# Designing a nanobody against a Streptomyces deaminase region

The target is the cytidine and deoxycytidylate deaminase zinc-binding region from Streptomyces.

Target sequence: MYAPDRAQDLRWIQRAIDLAALCPPAPGAYSVGAVIVGEDGTELASGYSRATGPREHAEEVALAQLPQDDPRLAGATIYSSLEPCSQRSASRTPCARRILEAGIPRVVIAWREPSLFVDDCVGYEQLVEAGVVVVELPDRVSFVVATIMEGVAMSDSDRSQRVDALLNGLPEALPSPQVRAKLRLAAGLTQQDVADAVGVKRVAVTRWELGQTSPRRPHRENYLRLLKGLADRFPEAAKADEGTPTPASDSRGSG

Starting nanobody, numbered sequentially: EVQLVESGGGLVQPGGSLTLSCAASGSTFIFGRMAWYRQAPGKKRELVAGIYVKGITTYMDSVKGRFTISRDNAKNSVYLQMNSLRAEDTAVYYCTARETNRERGTFETYWGQGTLVTVSS

Predicted structure:
Amino acid sequence: MYAPDRAQDLRWIQRAIDLAALCPPAPGAYSVGAVIVGEDGTELASGYSRATGPREHAEEVALAQLPQDDPRLAGATIYSSLEPCSQRSASRTPCARRILEAGIPRVVIAWREPSLFVDDCVGYEQLVEAGVVVVELPDRVSFVVATIMEGVAMSDSDRSQRVDALLNGLPEALPSPQVRAKLRLAAGLTQQDVADAVGVKRVAVTRWELGQTSPRRPHRENYLRLLKGLADRFPEAAKADEGTPTPASDSRGSG
Amino acid sequence: EVQLVESGGGLVQPGGSLTLSCAASGSTFIFGRMAWYRQAPGKKRELVAGIYVKGITTYMDSVKGRFTISRDNAKNSVYLQMNSLRAEDTAVYYCTARETNRERGTFETYWGQGTLVTVSS
């Protein structure tokens, strides 16, 4: 009987991290590795981002090597260097859903992705709520972040956002500063009303709505909850304006 | 001691219907996933359909649109409605239920004894 322990999980997660190094570079894309291990402790399949196509995720590459009805999947563990996605563009099935459809009972991840990079990043929650065992190995996070970021060709702005997510640990993106203000105004609320609800001073809300500062824990979570509730009540105010103003920086391009 | 008991198998003509039932006993918890597998003589066991406690369902391709899996959490039971049956559906059908232990990071799968479905003219 195979009963994976922490040492076995660490060995297999390291294999997934090593596979991430094989990912072809791609602008704005993560480099992720995945391994499916059977109940007997043998590797059934492995994959890495973009191994078989420009938009392929590691988990789906690994799963595609096995029949969906493979009886070995019922006792398998999938190891992934990054939390399986809960949403995808177009009509592609998210990796968290693919894992559920395969009937895989156990998932081990090295990094639970913050929501700042992926809106509504709830792959972990979807798996746990379905009764899948999800094991996090946070002592590998520094190696995982370095590997994922090495494989990504991206703009300085995208890189800055990812660094901010690591430093702040923000699991979900806030609406833009402009949308934050629009939602408050649509609800007839003052900045003081929001400050009282979130537990901050009014000047903090002013700065947040101007984009001058970012909310931090624990206030960020309360603020996000309020803004989501307002967006549900005032959907027109939740829409980003066309041509959202670029933050004033060094826009003094003299001719 | 968790025990799974299947029922509802039998002989049916092609195009007919059957409902398989499986009741779990010896458990005080709701299983995270329940599923039906089948095995025809000389063939490998295969997943037919699965259902999670939150209602997400999965089906093998050859049964989509013909079979429906459902569960009753209060009774700790799972059902498989099989319609438009074909000779290729002939097999022993096994109920499964999965228990997870989040503290240990482990799982255990329980299997029933199986119920025979024969589709024959």

All structures and changes in binding described here are predictions rather than measurements.

## Lys54Asp/Arg98Asp/Arg102Gln/Phe107Ile

What happens when the binder trades away positive charge and a ring? This mutant ranks worse, with no reliable pose. Originally, Lys54 in CDR2 meets target Glu129, while in CDR3, Arg98 hydrogen-bonds to the target's Gly103 backbone, Arg102 touches target Val128 and Phe107 rests on target Pro105. Any of these could matter, and the starting design remains the incumbent, the best so far.

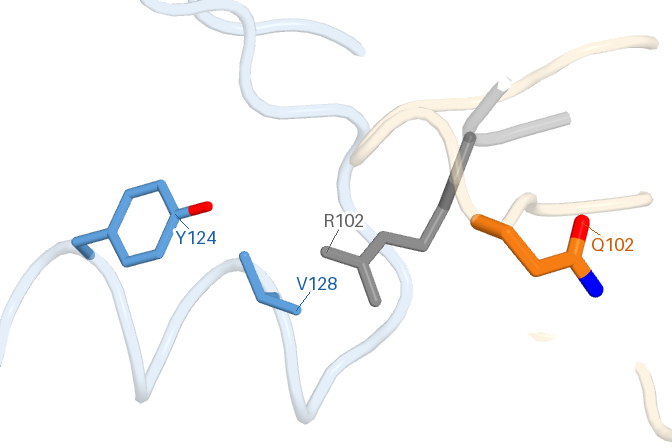
Arg102Gln on the earlier pose near target Tyr124 and Val128, with the old side chain gray, the new orange and target residues blue. The close-ups each come from a single predicted structure, whose polar contacts are dashed; only those that persist from model to model count as bonds in the text.

## Phe107Leu

Can leucine stand in for the CDR3 ring? Phe107Leu ranks worse. Phenylalanine lies against target Gly75, Pro105 and Arg106, whereas the mutant cannot be placed with confidence. Both side chains are hydrophobic, so this patch probably prefers the ring's broad, flat face.

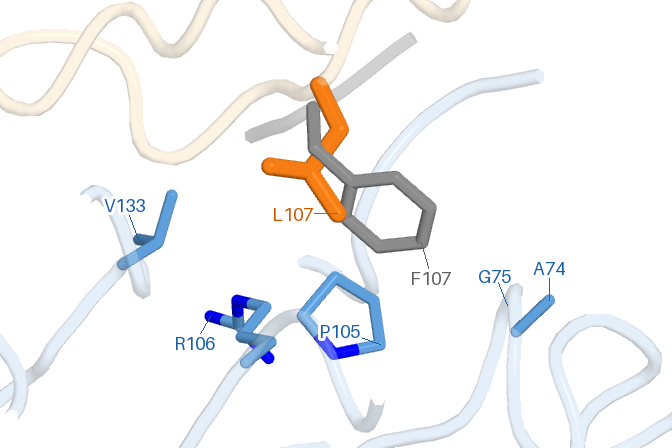
Phe107Leu beside target Gly75, Pro105 and Arg106.

## Tyr52Ile

How does isoleucine fare in place of this CDR2 tyrosine? It ranks worse, and the pose becomes uncertain. Tyr52 covers target Leu100 and Ala130 and hydrogen-bonds to the Leu100 backbone. Isoleucine is shorter and has no hydroxyl, so it plausibly sacrifices both packing and bonding.

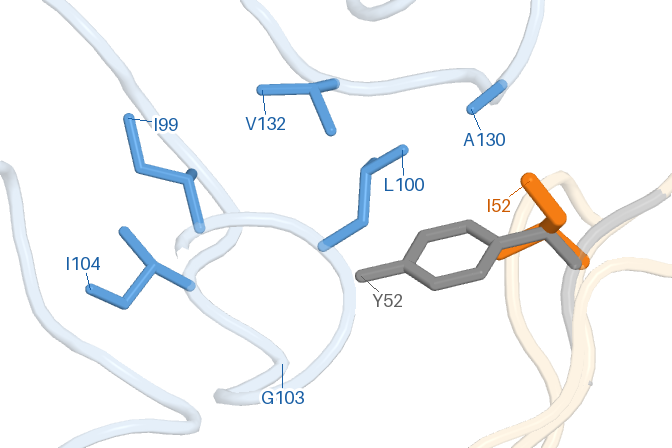
Tyr52Ile on the earlier pose, near target Leu100 and Ala130.

## Tyr52Arg/Ile56Phe

What if CDR2 takes a hydrogen-bond donor at 52 and a ring at 56? The pair ranks worse, without a dependable pose. Arginine may not reproduce tyrosine's fit, and it brings positive charge toward target Arg97, which binder Ile56 normally touches. The bulkier Phe56 could also be responsible.

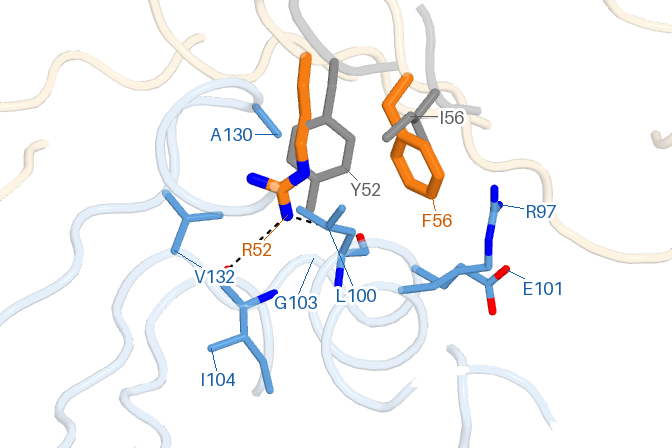
Tyr52Arg/Ile56Phe near target Arg97, Leu100 and Ala130.

## Gly32His/Arg98Phe

Do new rings suit CDR1 and CDR3? The ranking is worse, and no convincing complex emerges. Gly32 only grazes target Ala130 and Gly131, but histidine might crowd them. Phenylalanine could in principle cover target Pro105 as Arg98 does, yet its side chain cannot bond to the target's Gly103 backbone.

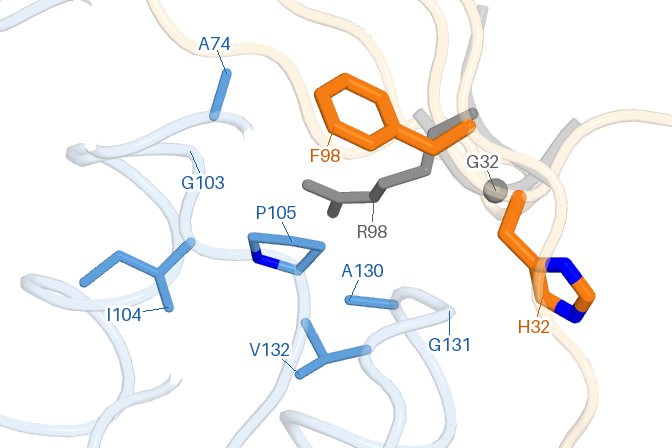
Gly32His/Arg98Phe near target Gly103, Pro105 and Gly131.

## Ile56Leu/Gly105Glu

What comes of shifting a branch in CDR2 and adding an acid in CDR3? This mutant ranks better and becomes the incumbent. Leu56 keeps the contact with target Arg97 and also reaches target Leu100, a natural hydrophobic partner. Position 105 exchanges a backbone hydrogen bond to target Arg106 for packing against target Val135. Added packing may explain the gain, though neither substitution is tested alone.

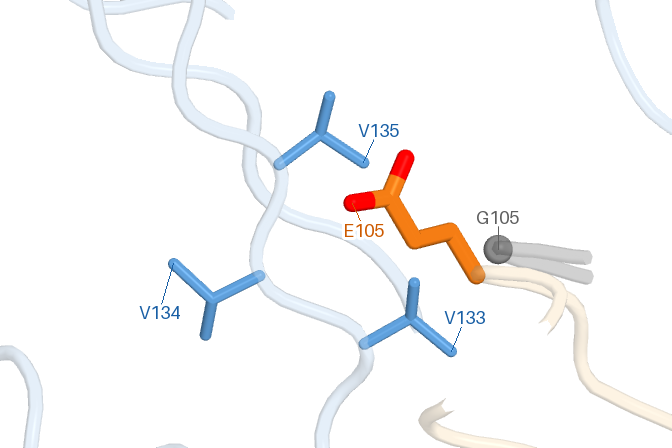
Gly105Glu beside target Val133, Val134 and Val135.

## Thr28Ile/Arg102Gln/Thr106Ser/Thr109Asn

How does a mostly peripheral set of substitutions do? It ranks far worse, leaving the pose unresolved. Thr28 in CDR1 and Thr109 in CDR3 have no lasting contacts, and Thr106 only brushes target Ala3 and Val133. Arg102 now hydrogen-bonds to the target's Val128 backbone, but having the clearest contact does not establish it as the cause.

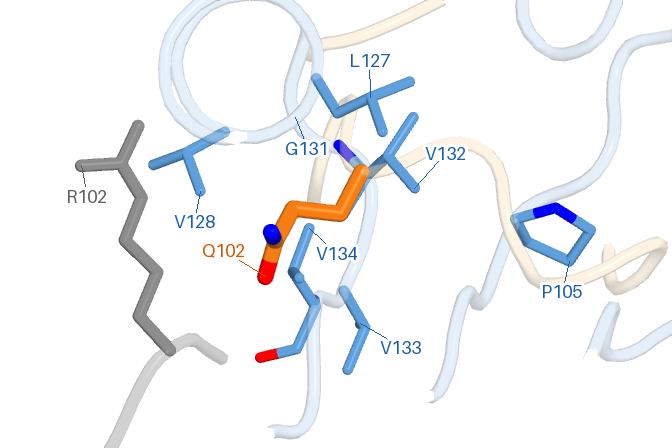
Arg102Gln on the earlier pose, near target Val128 and Val134.

## Leu56Val/Arg98Met

Will a shorter side chain at 56 and a neutral one at 98 serve? Together they rank far worse, with no trustworthy placement. Valine may fall short of target Arg97 and Leu100. Methionine resembles arginine's flexible stem but lacks the tip that bonds to the target's Gly103 backbone.

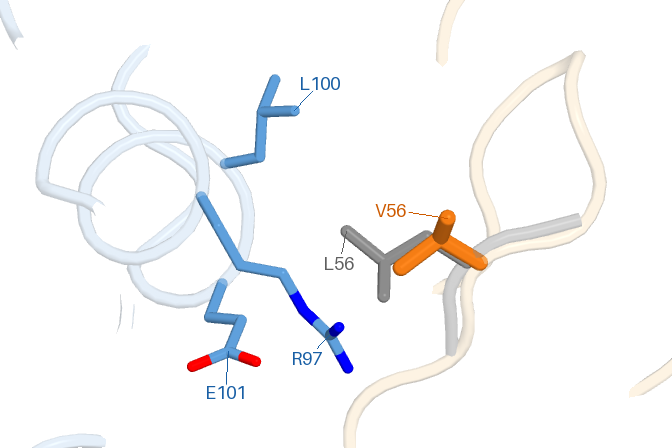
Leu56Val on the earlier pose, near target Arg97, Leu100 and Glu101.

## Thr100Tyr

Does a large ring suit this CDR3 position? Thr100Tyr ranks far worse. Threonine sits against target Gly131 and Val133 and hydrogen-bonds to the Gly131 backbone, while the mutant finds no reliable pose. Tyrosine's hydroxyl lies much farther out, probably too far for such a close approach.

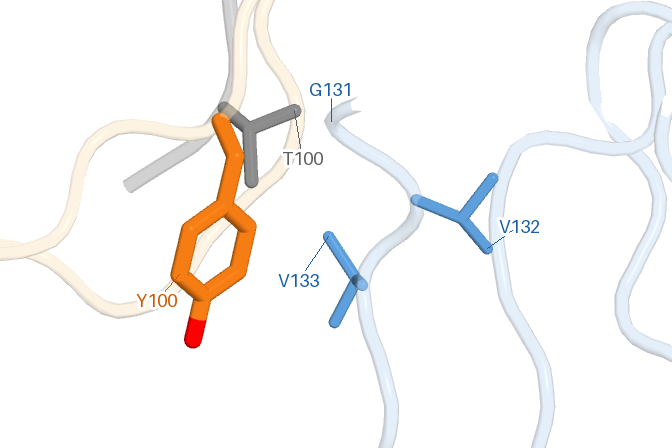
Thr100Tyr on the earlier pose, near target Gly131 and Val133.

## Arg98Val/Thr106Tyr

What about moving bulk along CDR3, from 98 to 106? The result ranks far worse, its pose in doubt. Valine cannot supply arginine's hydrogen bond to target Gly103, and tyrosine may not fit where threonine skims target Ala3 and Val133. Their effects cannot be separated.

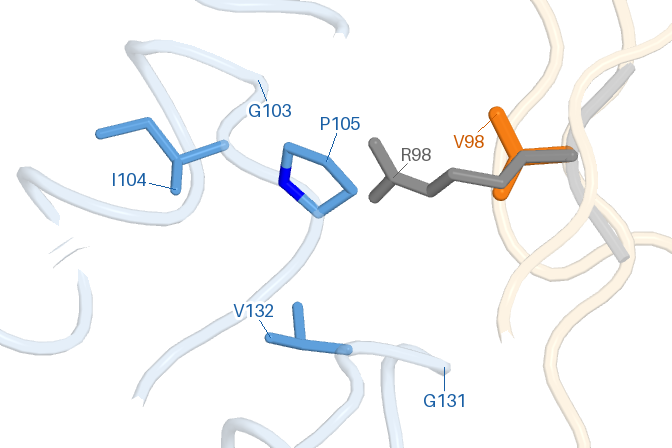
Arg98Val on the earlier pose, near target Gly103 and Pro105.

## Arg102Gln

What does Arg102Gln do by itself? It ranks better and is carried forward. The hydrogen bond moves from the backbone of target Val128 to that of Val134, in a strand, a suitable partner for glutamine's amide. Elsewhere, binder Glu105 gains a salt bridge with target Arg216, and binder Phe107 pairs its backbone with that of target Tyr2. These gains apparently outweigh binder Arg104 approaching the like-charged target Arg207. The earlier combinations masked a useful substitution.

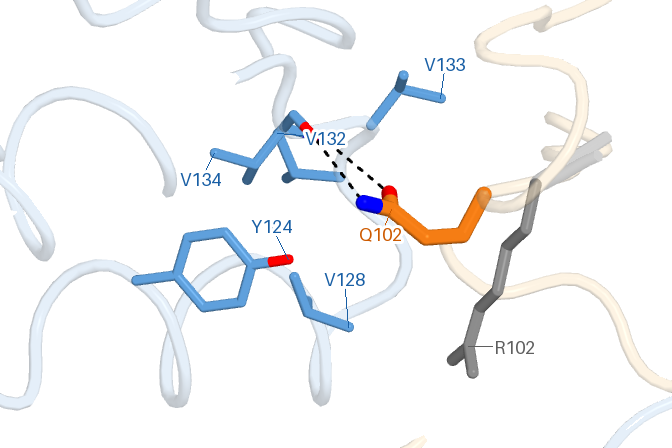
Arg102Gln near target Val128 and Val134, with the old binder laid onto the new pose.

## Thr106Ser

Does removing one methyl group from CDR3 matter? Thr106Ser ranks worse. Both residues contact target Met1 and Ala3, so local contacts do not explain it. Binder Glu105 loses its salt bridge to target Arg216, which may cost more than is gained by binder Arg104 parting from target Arg207.

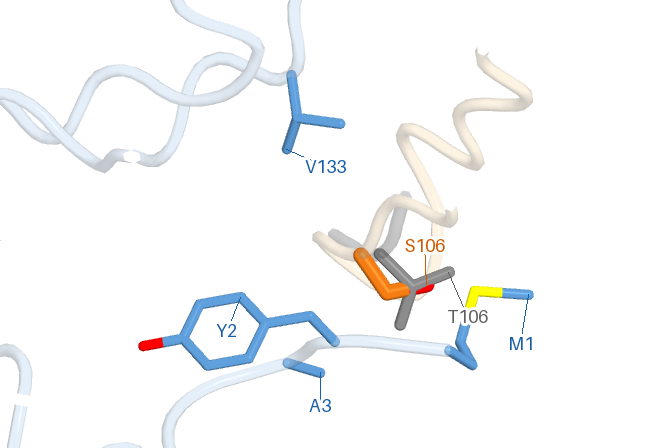
Thr106Ser beside target Met1 and Ala3.

## Gln102Leu

Would a hydrophobic residue suit the target's valine-rich strand? Gln102Leu ranks far worse. Leucine rests on target Val133 and bonds through its backbone to target Arg207, but the bond to target Val134 disappears. Binder Thr100 also loses its packing on target Val133, and binder Glu105 loses a backbone bond to target Arg106 that the incumbent had regained. The amide seems to help position the whole loop.

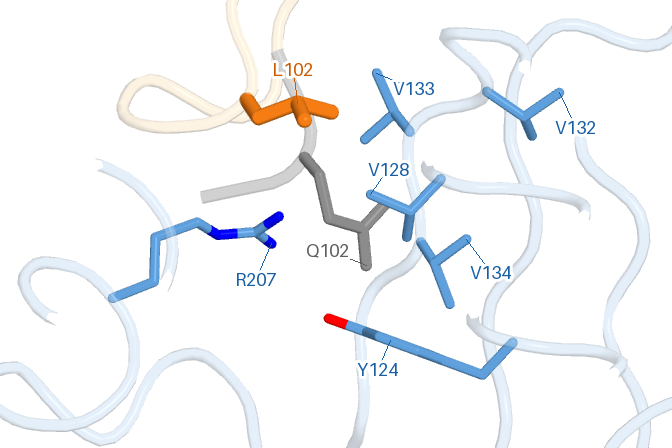
Gln102Leu near target Val133, Val134 and Arg207.

## Gly32Ala/Asn101Asp/Thr106Ser/Glu108Arg

How does an extra methyl in CDR1 combine with these CDR3 substitutions? The mutant ranks better, and all four enter the incumbent. Ala32 settles against target Gly131, where glycine only brushed target Ala130. Asp101 remains marginal, Ser106 keeps threonine's contacts, and Arg108 still touches target Met1 but loses glutamate's bond to its backbone.

Nearby, binder Glu99 gains contact with target Met1, binder Gln102 bonds to the target's Val132 backbone, and binder Arg104 leans on target Arg207, although the salt bridge to target Arg216 goes. No single substitution earns the credit, and Ser106 may simply be tolerated.

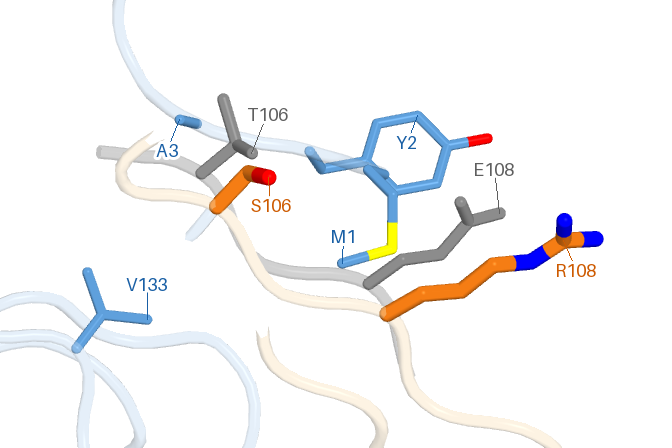
Thr106Ser/Glu108Arg near target Met1, Tyr2 and Ala3.

## Glu99Asp

Can this CDR3 acid be one carbon shorter? Glu99Asp ranks far worse. Aspartate loses the contact with target Met1. The binder also gives up backbone partners, target Val132 for Gln102 and target Ser214 for Glu105, along with Glu103's packing on target Ala204. Since charge is unchanged, reach is the likely issue.

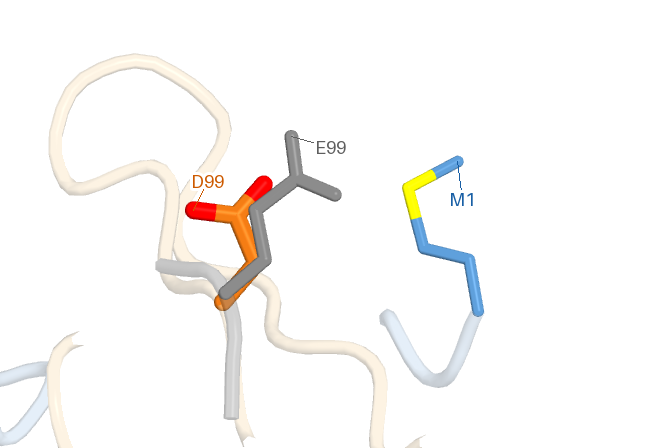
Glu99Asp beside target Met1.

## Tyr59Phe

What is this CDR2 hydroxyl worth? Tyr59Phe ranks about the same, so the incumbent stays. Tyrosine scarcely reaches target Gln68 and phenylalanine makes no persistent contact, suggesting there is little here to lose.

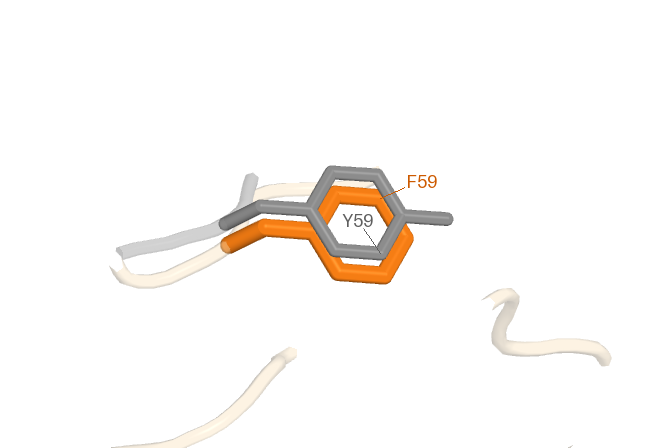
Tyr59Phe, with no target residue close enough to draw.

## Tyr52Leu/Arg98Leu

Can leucines take over at 52 and 98? They rank far worse, and no credible pose results. Leucine is chemically compatible with target Leu100, Ala130 and Pro105, but its side chain cannot bond to the target's Leu100 or Gly103 backbone, a likely reason for the drop.

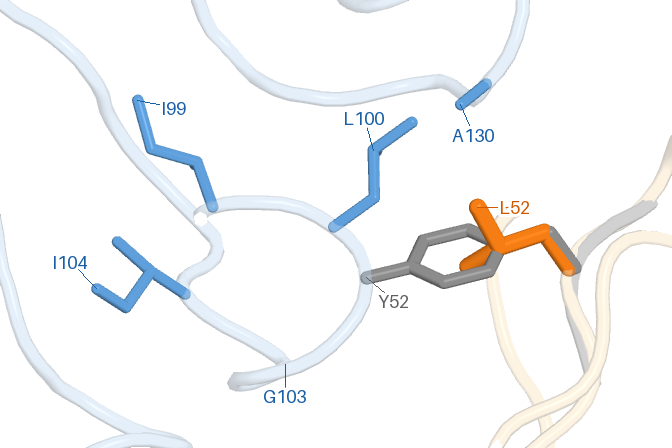
Tyr52Leu on the earlier pose, near target Leu100 and Ala130.

## What the predictions favor

The best design carries Gly32Ala/Ile56Leu/Asn101Asp/Arg102Gln/Gly105Glu/Thr106Ser/Glu108Arg. It ranks far better than the start in predicted binding, with a confidently modelled interface.

Its sequence: EVQLVESGGGLVQPGGSLTLSCAASGSTFIFARMAWYRQAPGKKRELVAGIYVKGLTTYMDSVKGRFTISRDNAKNSVYLQMNSLRAEDTAVYYCTARETDQERESFRTYWGQGTLVTVSS

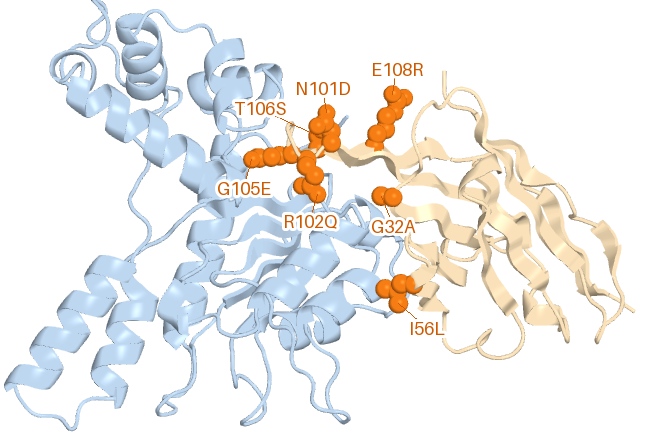
The final complex, with the target pale blue, the binder pale orange and side chains that differ from the start as orange spheres.

The predictions favor side chains that hydrogen-bond to exposed target backbone while packing beside it. Binder Tyr52, Arg98, Thr100 and Gln102 do this, bonding respectively to target Leu100, Gly103, Gly131 and the pair Val132 and Val134. That suggests an aromatic hydroxyl at 52, a long donor at 98, a compact polar residue at 100 and an amide at 102. Every mutant lacking Arg98 ranks worse, although none changes it alone.

Around these, the predictions favor a ring at binder position 107 and glutamate's reach at 99, while Ala32, Leu56 and Glu105 have support only in combinations. They argue against adding bulk at 100, shortening 99, or replacing the backbone-bonding side chains with purely hydrophobic ones, even where the target surface looks greasy.